Designing a minibinder against bacterial thioredoxin

The binder covers a surface of bacterial thioredoxin made mostly of loops, with a little helix and strand alongside. This surface offers exposed backbone for hydrogen bonding, and tryptophan, proline and methionine side chains for nonpolar contact.

Target sequence: MADNSATVTVTDDSFSDDVLTSSTPVLVDFWATWCGPCKMVAPVLEEIASEKAGALTVAKLDVDANPTTARDFQVVSIPTMILFKDGEPVKRIVGAKGKAALLREIGDLL

Starting design, a minibinder of 68 residues: DDWTAYAFLLPNRSGRREVFLTVVIRDGRITLTPKFPDGRTRRLDVPRDADAADEVREFLDEVLDELN

The two are predicted to dock like this:
Amino acid sequence: MADNSATVTVTDDSFSDDVLTSSTPVLVDFWATWCGPCKMVAPVLEEIASEKAGALTVAKLDVDANPTTARDFQVVSIPTMILFKDGEPVKRIVGAKGKAALLREIGDLL
Amino acid sequence: DDWTAYAFLLPNRSGRREVFLTVVIRDGRITLTPKFPDGRTRRLDVPRDADAADEVREFLDEVLDELN
Repeated sequence: MADNSATVTVTDDSFSDDVLTSSTPVLVDFWATWCGPCKMVAPVLEEIASEKAGALTVAKLDVDANPTTARDFQVVSIPTMILFKDGEPVKRIVGAKGKAALLREIGDLL
Repeated sequence: DDWTAYAFLLPNRSGRREVFLTVVIRDGRITLTPKFPDGRTRRLDVPRDADAADEVREFLDEVLDELN
């Protein structure tokens, strides 16, 4: 069933295939269900994913269900968003921010 | 406009992860809201100025003492 979400879910098992080997930049949102600020930024990330489709993939990783990847990238607070390009983390954004601020952080890297 | 909000877990020595701490920085203020395992919450709301770091540290020390 098609849903209206433009973001994709990634896991510890799928991270390499979905993020590290991706031919497009991937912005990974590290989140958890108990995190109020994560819920505040979620609709902003959906907008960005929809507007930048084809040029950017926005992925979401639940740190409670996928602790290995969160540990590997030293995610200690959430949300944390990491932009991956060609398999490398090239930008780290800590904390929920508005859409304009997020686009300013990543715009020159796309 | 210029705001940031994030959350993290404060470790509990016996339970490993027990306080959800939410931090909001907005309108020149810092708000910290820990939520303890028993459902209690506390709140620190201070101006973002030169004294804020000391007040935050003291508040967090108190929270960690209550947890441990």

All structures and binding effects here come from computation, not measurement.

At the start, Ala5 and Ala7 in the binder's first strand form backbone hydrogen bonds with target Ala96 and Ile78, respectively. Binder Trp3 lies against target Met40, Ala96, Lys97 and Gly98. Binder Ala5 and Thr22 meet target Pro37, while binder Leu9 and Phe20 meet target Trp34. Every swap below is in the binder and is judged against the best design so far.

Would dropping A7Y from consideration mean missing a better binder?

Prediction: No, modelled binding declines, and the starting design stays. Ala7 pairs its backbone with target Ile78, but with tyrosine there the binder has no reliable placement. The ring may be too large for a strand lying so close to the target.

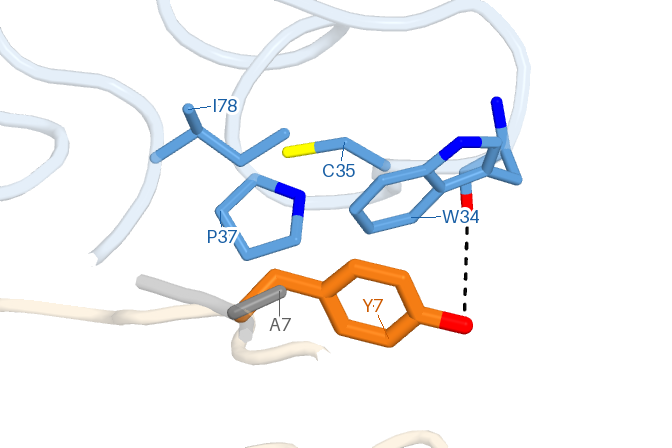
A7Y is shown with the old side chain in gray, the new one in orange, and target Trp34, Cys35, Pro37 and Ile78 in blue. In every panel, a dashed line is a polar contact in that particular model; a bond that most other predictions lack is treated as absent in the text.

Say we build Y6F and L9R into the binder. Gain, loss, or no real change?

Prediction: A computed gain, and both swaps carry forward. In the first strand, Phe6 only grazes the target around Ser77 and Pro79, as tyrosine did. Arg9 trades leucine's contact with target Trp34 for a salt bridge to target Asp64, while binder Thr4 loses its contact with target Gly95. The charge pair is a plausible source of the gain, though the swaps are not tested separately.

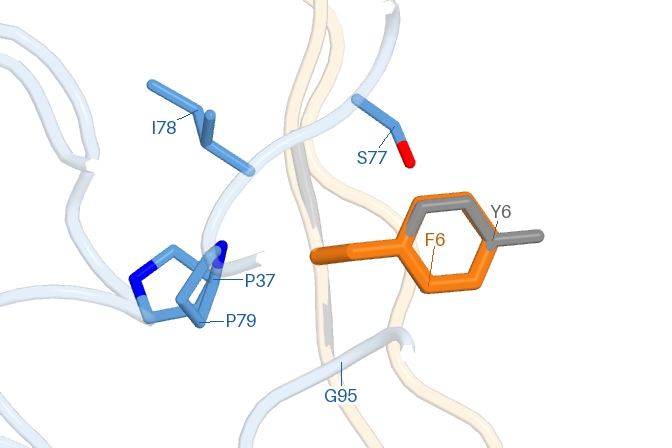
Y6F is shown with target Pro37, Ser77, Ile78, Pro79 and Gly95.

Do W3R and R9Y undermine what the best design so far does well?

Prediction: Yes, predicted binding falls sharply, and neither is kept. The binder finds no dependable position on the target. The swaps remove both the loop tryptophan covering target Met40 and the arginine paired with target Asp64, so either end of the interface could be responsible.

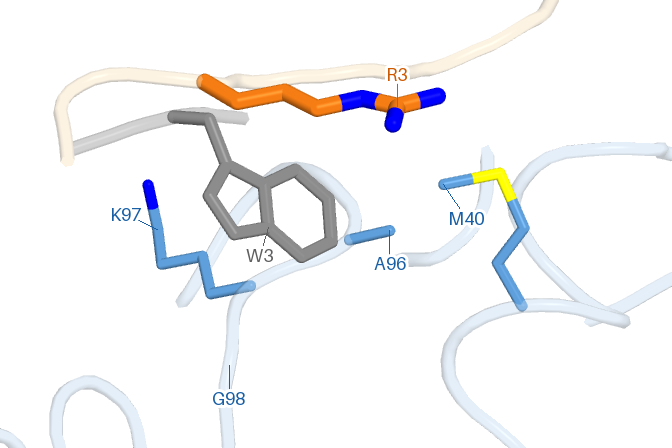
W3R is shown with target Met40, Ala96, Lys97 and Gly98.

What is the expected binding outcome of T4N with A5P?

Prediction: Probably much weaker binding, so both are discarded. In the first strand, Thr4 hydrogen bonds to target Lys97 and the Ala96 backbone, whereas Asn4 bonds to the target's Val94 backbone and touches Gly95. Pro5 still meets target Pro37 and keeps a backbone bond to Ala96, but binder Trp3 loses target Ala96 and Lys97. Proline's rigid ring, or the shifted bonding at position 4, may displace the neighboring loop.

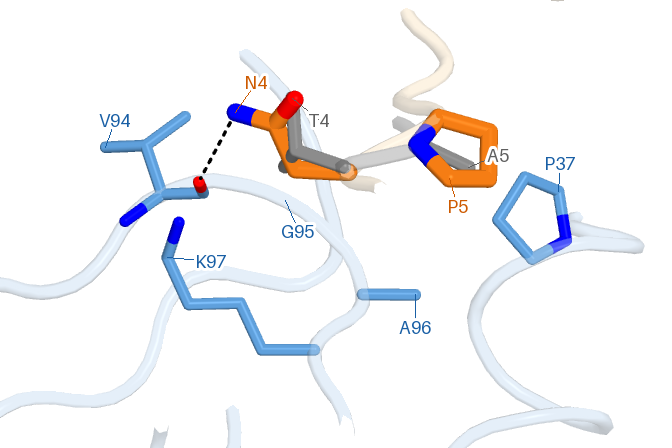
T4N and A5P are shown with target Pro37, Val94, Gly95, Ala96 and Lys97.

Does the T4M design retain less affinity than the best design so far?

Prediction: No, its predicted affinity is about the same, and Thr4 stays. Methionine gives up the hydrogen bonds to target Ala96 and Lys97 and rests against Gly95 and Lys97 instead. Nonpolar contact seems to make up for the lost bonds.

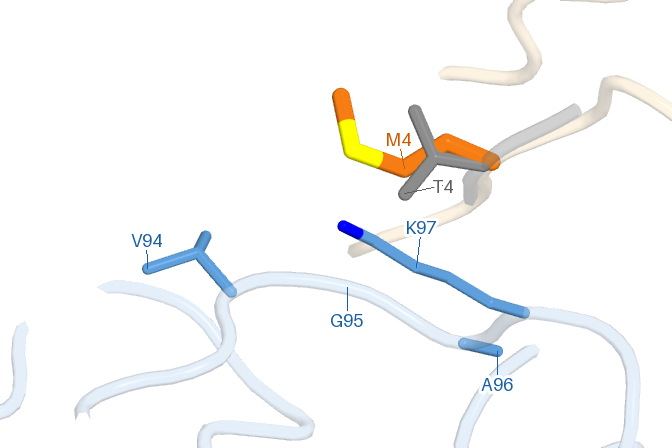
T4M is shown with target Val94, Gly95, Ala96 and Lys97.

In which direction does P34A shift affinity?

Prediction: Upward; computed affinity rises, and the swap carries forward. Binder position 34 lies in the third strand and makes no lasting target contact as either residue, so contacts do not explain the gain. Alanine restores a backbone NH that proline lacks, which might steady the binder's own sheet.

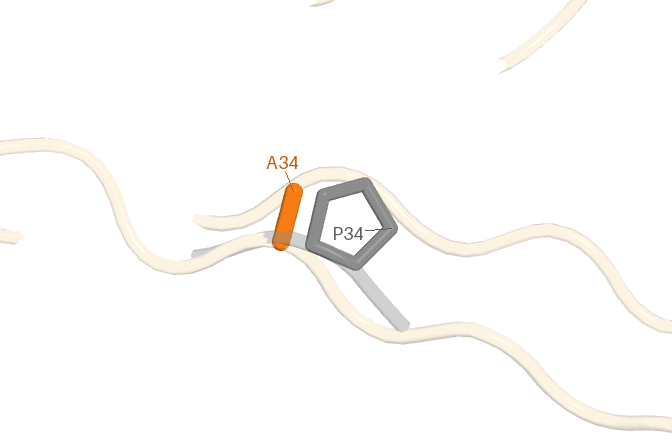
P34A is shown, with no target residue near enough to draw.

Would passing over A5L with F6Y mean missing a better binder?

Prediction: No, modelled binding declines steeply, so the pair is dropped. Before the swaps, Ala5 sits against target Pro37 and bonds to Ala96, and Phe6 touches target Ser77. Afterward, no trustworthy bound arrangement emerges. Leucine may crowd the backbone pairing, though the restored hydroxyl at position 6 could contribute.

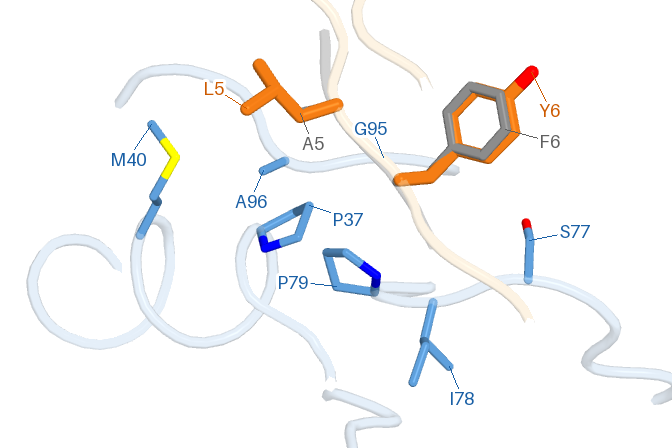
A5L and F6Y are shown with target residues including Pro37, Met40, Ser77 and Ala96.

Say we introduce W3V and A5I. Gain, loss, or no real change?

Prediction: A large computed loss, and neither is kept. Val3 only brushes target Ala96 and Lys97, where tryptophan also covered Met40 and Gly98. Ile5 keeps alanine's contacts and reaches target Met40, but binder Thr4 loses its bond to the target's Ala96 backbone. Valine looks too small to replace the ring, and isoleucine may disturb the strand.

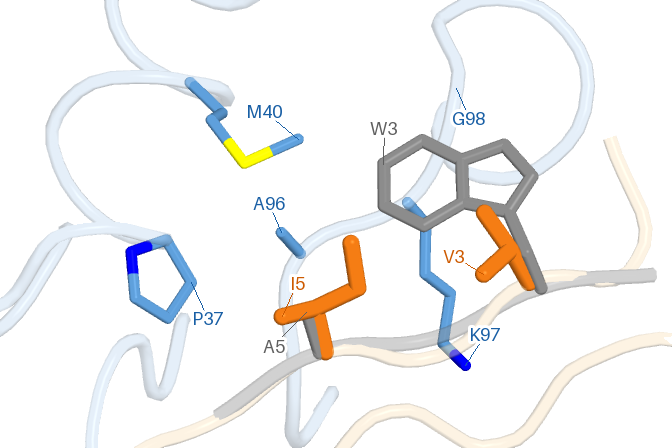
W3V and A5I are shown with target Pro37, Met40, Ala96, Lys97 and Gly98.

Does T4V undermine what the best design so far does well?

Prediction: No, it keeps pace in predicted binding, and Thr4 remains. Valine has threonine's shape without the hydroxyl, and it exchanges a hydrogen bond to the target's Ala96 backbone for contact with Gly95. As with methionine, that bond appears replaceable.

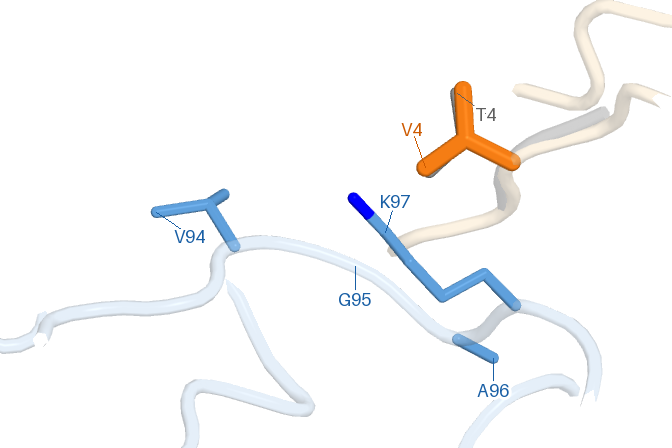
T4V is shown with target Val94, Gly95, Ala96 and Lys97.

What binding outcome should we expect from D61A?

Prediction: Weaker binding is expected, so Asp61 stays. This position is in the binder's helix, and neither residue holds a contact with the target. The interface offers no explanation, although an effect on the binder's fold or overall charge is possible.

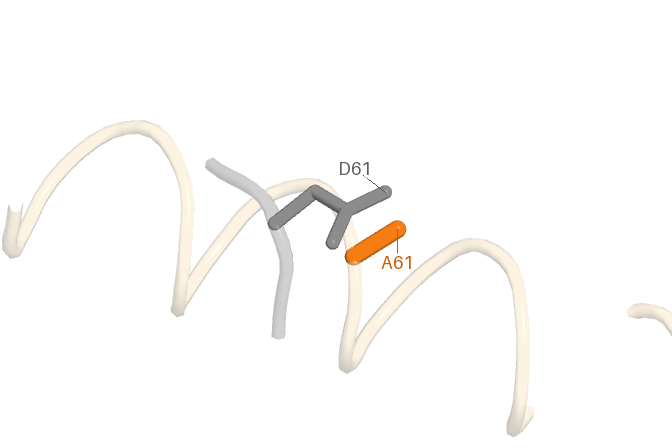
D61A is shown, with no target residue close enough to include.

Does a design with W3Y and A5I retain less affinity than the best design so far?

Prediction: Yes, its modelled affinity is far lower, and it is set aside. Tyr3 keeps target Ala96, Lys97 and Gly98 but loses Met40, which Ile5 now touches. Elsewhere, binder Thr4 and Phe6 gain contact with target Gly95, binder Ala7 meets target Pro37 as binder Thr22 leaves it, and Thr4 loses its bond to target Ala96. The new contacts may reflect a shifted strand that fits less well.

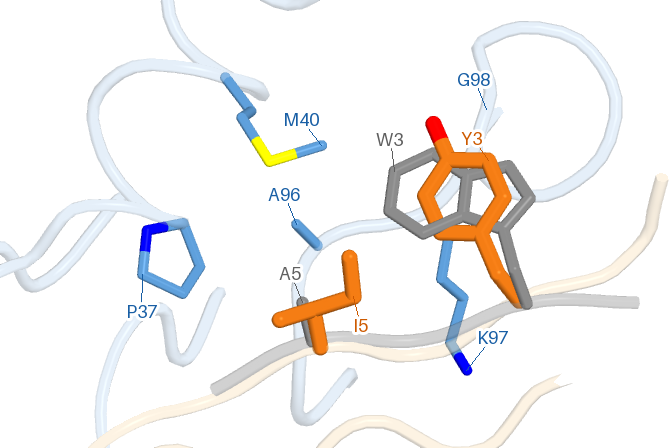
W3Y and A5I are shown with target Pro37, Met40, Ala96, Lys97 and Gly98.

Which way do W3F and F20Y move affinity?

Prediction: Downward; predicted affinity drops, and neither is kept. Phe3 touches the same target residues as tryptophan, and Tyr20 in the second strand still meets target Trp34, but binder Thr4 loses its bond to target Ala96. That bond seems dispensable in other designs, so the smaller ring at position 3 or the added hydroxyl at position 20 is a likelier cause.

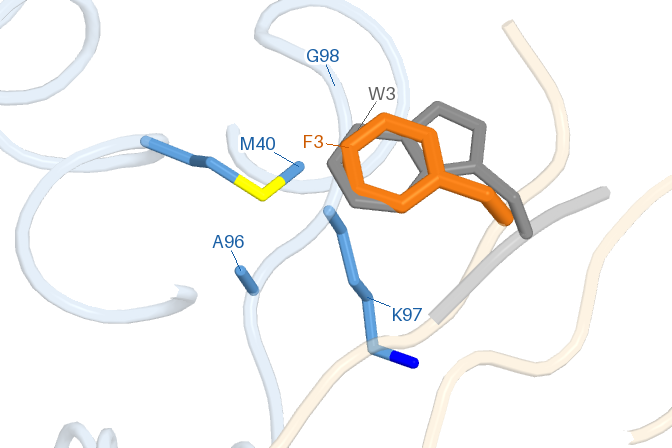
W3F is shown with target Met40, Ala96, Lys97 and Gly98.

Would leaving out S14R with D61A mean missing a better binder?

Prediction: No, computed binding declines, and both are dropped. Neither loop position 14 nor helix position 61 engages the target consistently, before or after, so contacts give no reason. D61A is already unfavorable alone, and Arg14 does not rescue it.

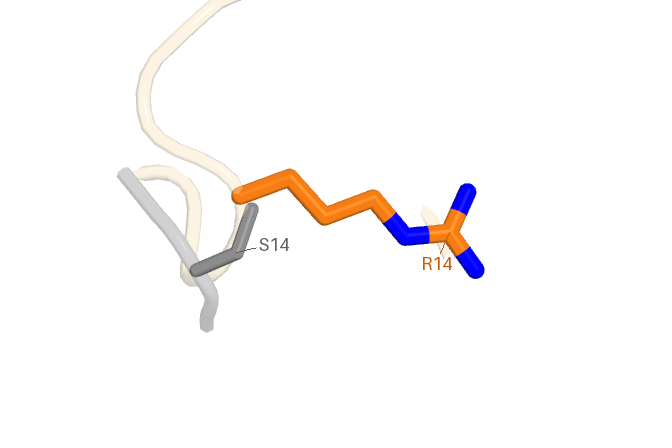
S14R is shown, with no target residue near enough to draw.

Say we make F20I and L21F together. Gain, loss, or no real change?

Prediction: A modelled gain, and both carry forward. In the second strand, Ile20 rests against target Trp34 as phenylalanine did, while position 21 has no steady partner on the target either way. The contacts leave the gain unexplained. Isoleucine might fit the tryptophan better, or Phe21 might improve packing within the binder.

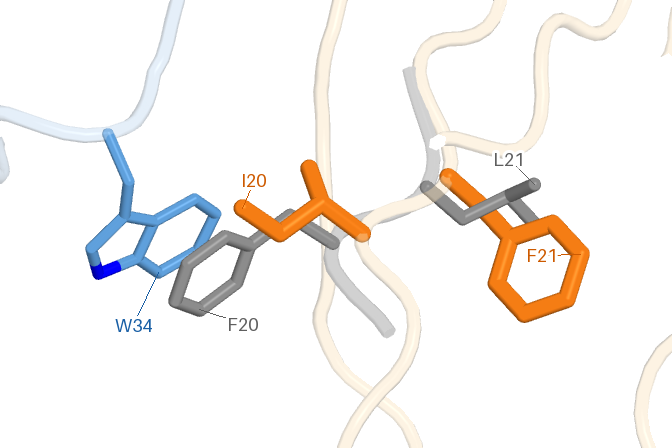
F20I and L21F are shown with target Trp34.

Do A5S and R9M undermine what the best design so far does well?

Prediction: No, predicted binding keeps pace, and Ala5 and Arg9 stay. Serine, nearly as small as alanine, preserves the contact with target Pro37 and the backbone bond to Ala96. Arg9 at this stage both touches target Trp34 and pairs with Asp64, and methionine keeps only the Trp34 contact. The salt bridge therefore seems optional, at least alongside Ser5.

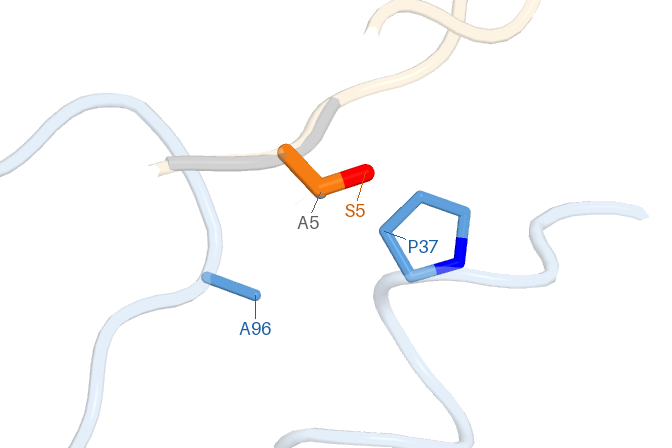
A5S is shown with target Pro37 and Ala96.

What is the expected binding outcome of A5G with A7Y?

Prediction: Probably greatly diminished binding, so neither is kept. The alanines supply the backbone bonds to target Ala96 and Ile78, and the altered binder cannot be placed with confidence. Tyr7 is unfavorable alone in the starting design, and glycine may add to the cost by loosening the strand and removing the methyl group against target Pro37.

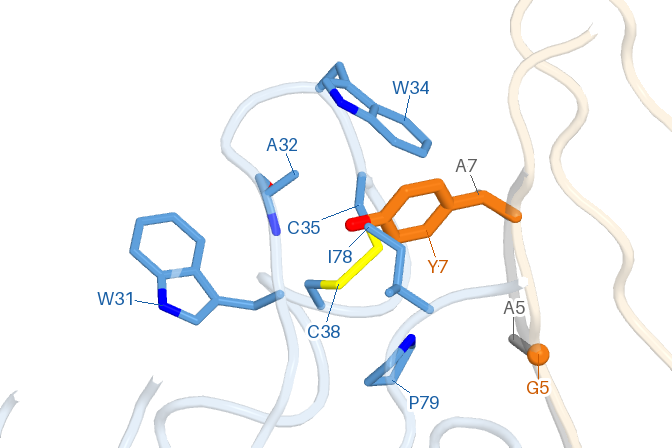
The A7Y and A5G variant is laid onto the earlier design's pose, with target residues including Trp31, Trp34, Cys35 and Ile78.

Does a design with F6R and R9P hold less affinity than the best design so far?

Prediction: Yes, its computed affinity is much lower, and it is discarded. Phe6 had touched target Ser77, and Arg9 target Trp34 and Asp64, but now no convincing complex forms. Arginine may bring charge into a tight space, while proline cannot form the salt bridge and may distort the strand.

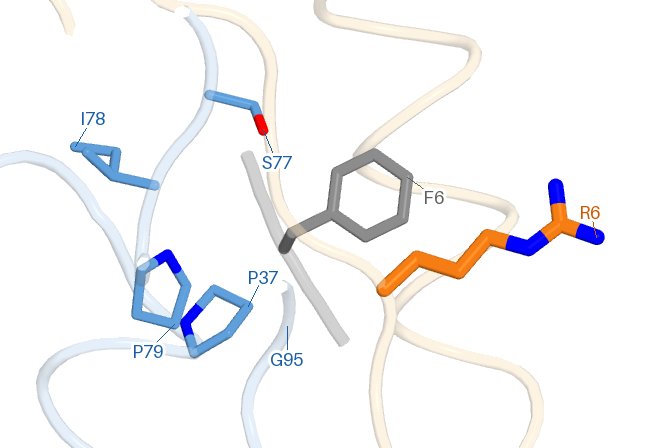
F6R is shown with target Pro37, Ser77, Ile78, Pro79 and Gly95.

In which direction do T4R and F8Y shift affinity?

Prediction: Downward; modelled affinity falls, and neither is kept. Arg4 still touches target Gly95, but it hydrogen bonds to the target's Val94 backbone instead of Lys97 and puts its positive charge near that lysine. Farther along the first strand, Tyr8 meets target Ser77 as phenylalanine did. Charge repulsion is a reasonable suspect, though the tyrosine cannot be cleared.

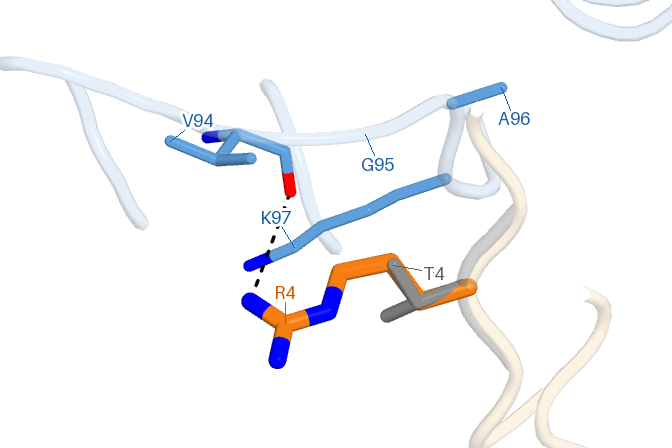
T4R is shown with target Val94, Gly95, Ala96 and Lys97.

Would skipping A5D with R9F mean missing a better binder?

Prediction: No, predicted binding declines severely, and the pair is dropped. The binder has no reliable placement. Aspartate would put a charge where Ala5 meets the target's nonpolar Pro37, and phenylalanine cannot reproduce Arg9's pairing with target Asp64. Since the Met9 design manages without that pairing, aspartate is the stronger suspect, but it is not tested alone.

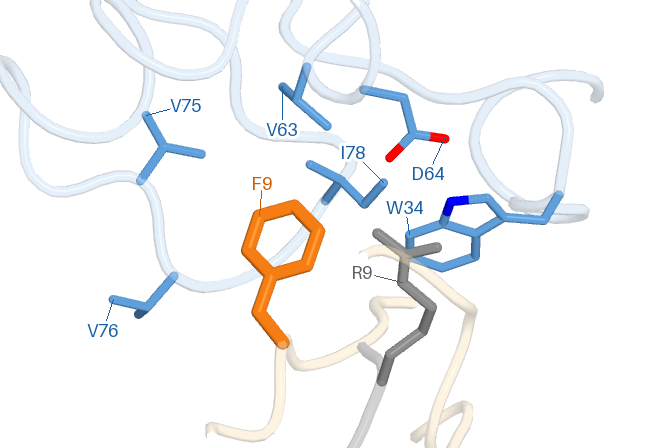
R9F is shown with target residues including Trp34, Asp64, Val76 and Ile78.

The best design overall carries Y6F, L9R, F20I, L21F and P34A. It is predicted to bind far better than the starting design, and its interface is modelled with confidence.

Final sequence: DDWTAFAFRLPNRSGRREVIFTVVIRDGRITLTAKFPDGRTRRLDVPRDADAADEVREFLDEVLDELN

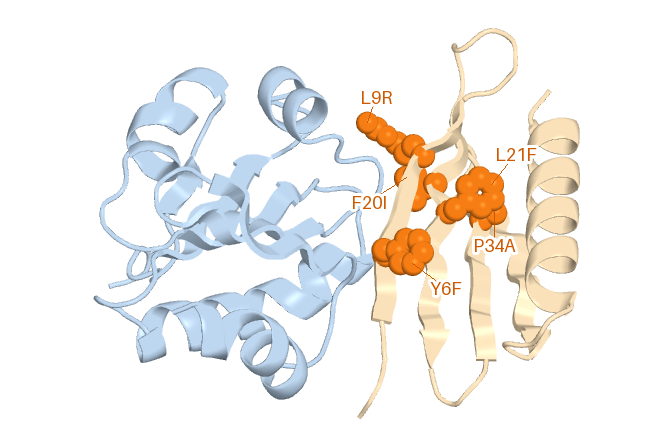
The whole final complex is shown with the target in pale blue, the binder in pale orange, and side chains that differ from the start as orange spheres.

Against this target, the predictions favor a binder strand that pairs its backbone with target Ala96 and Ile78 through small residues at positions 5 and 7. Alanine suits both, and serine at 5 is tolerated alongside Met9. At one end, they favor binder Trp3 spread over target Met40, Ala96 and Lys97. At the other, they favor a long side chain at binder position 9 and a nonpolar one at 20 against target Trp34, with Arg9 also reaching target Asp64. Binder Phe6 and Phe8 cover target Ser77, binder Thr22 meets target Pro37, and binder position 4 accepts threonine, valine or methionine.

The predictions disfavor tyrosine at binder position 7. On the less certain evidence of paired swaps, they also disfavor replacing Trp3, putting arginine at 4 or 6, putting proline in the first strand, and using glycine or a bulky or charged residue at 5. Away from the interface, they favor alanine over proline at binder position 34 and keeping Asp61, so residues with no lasting target contact deserve attention too.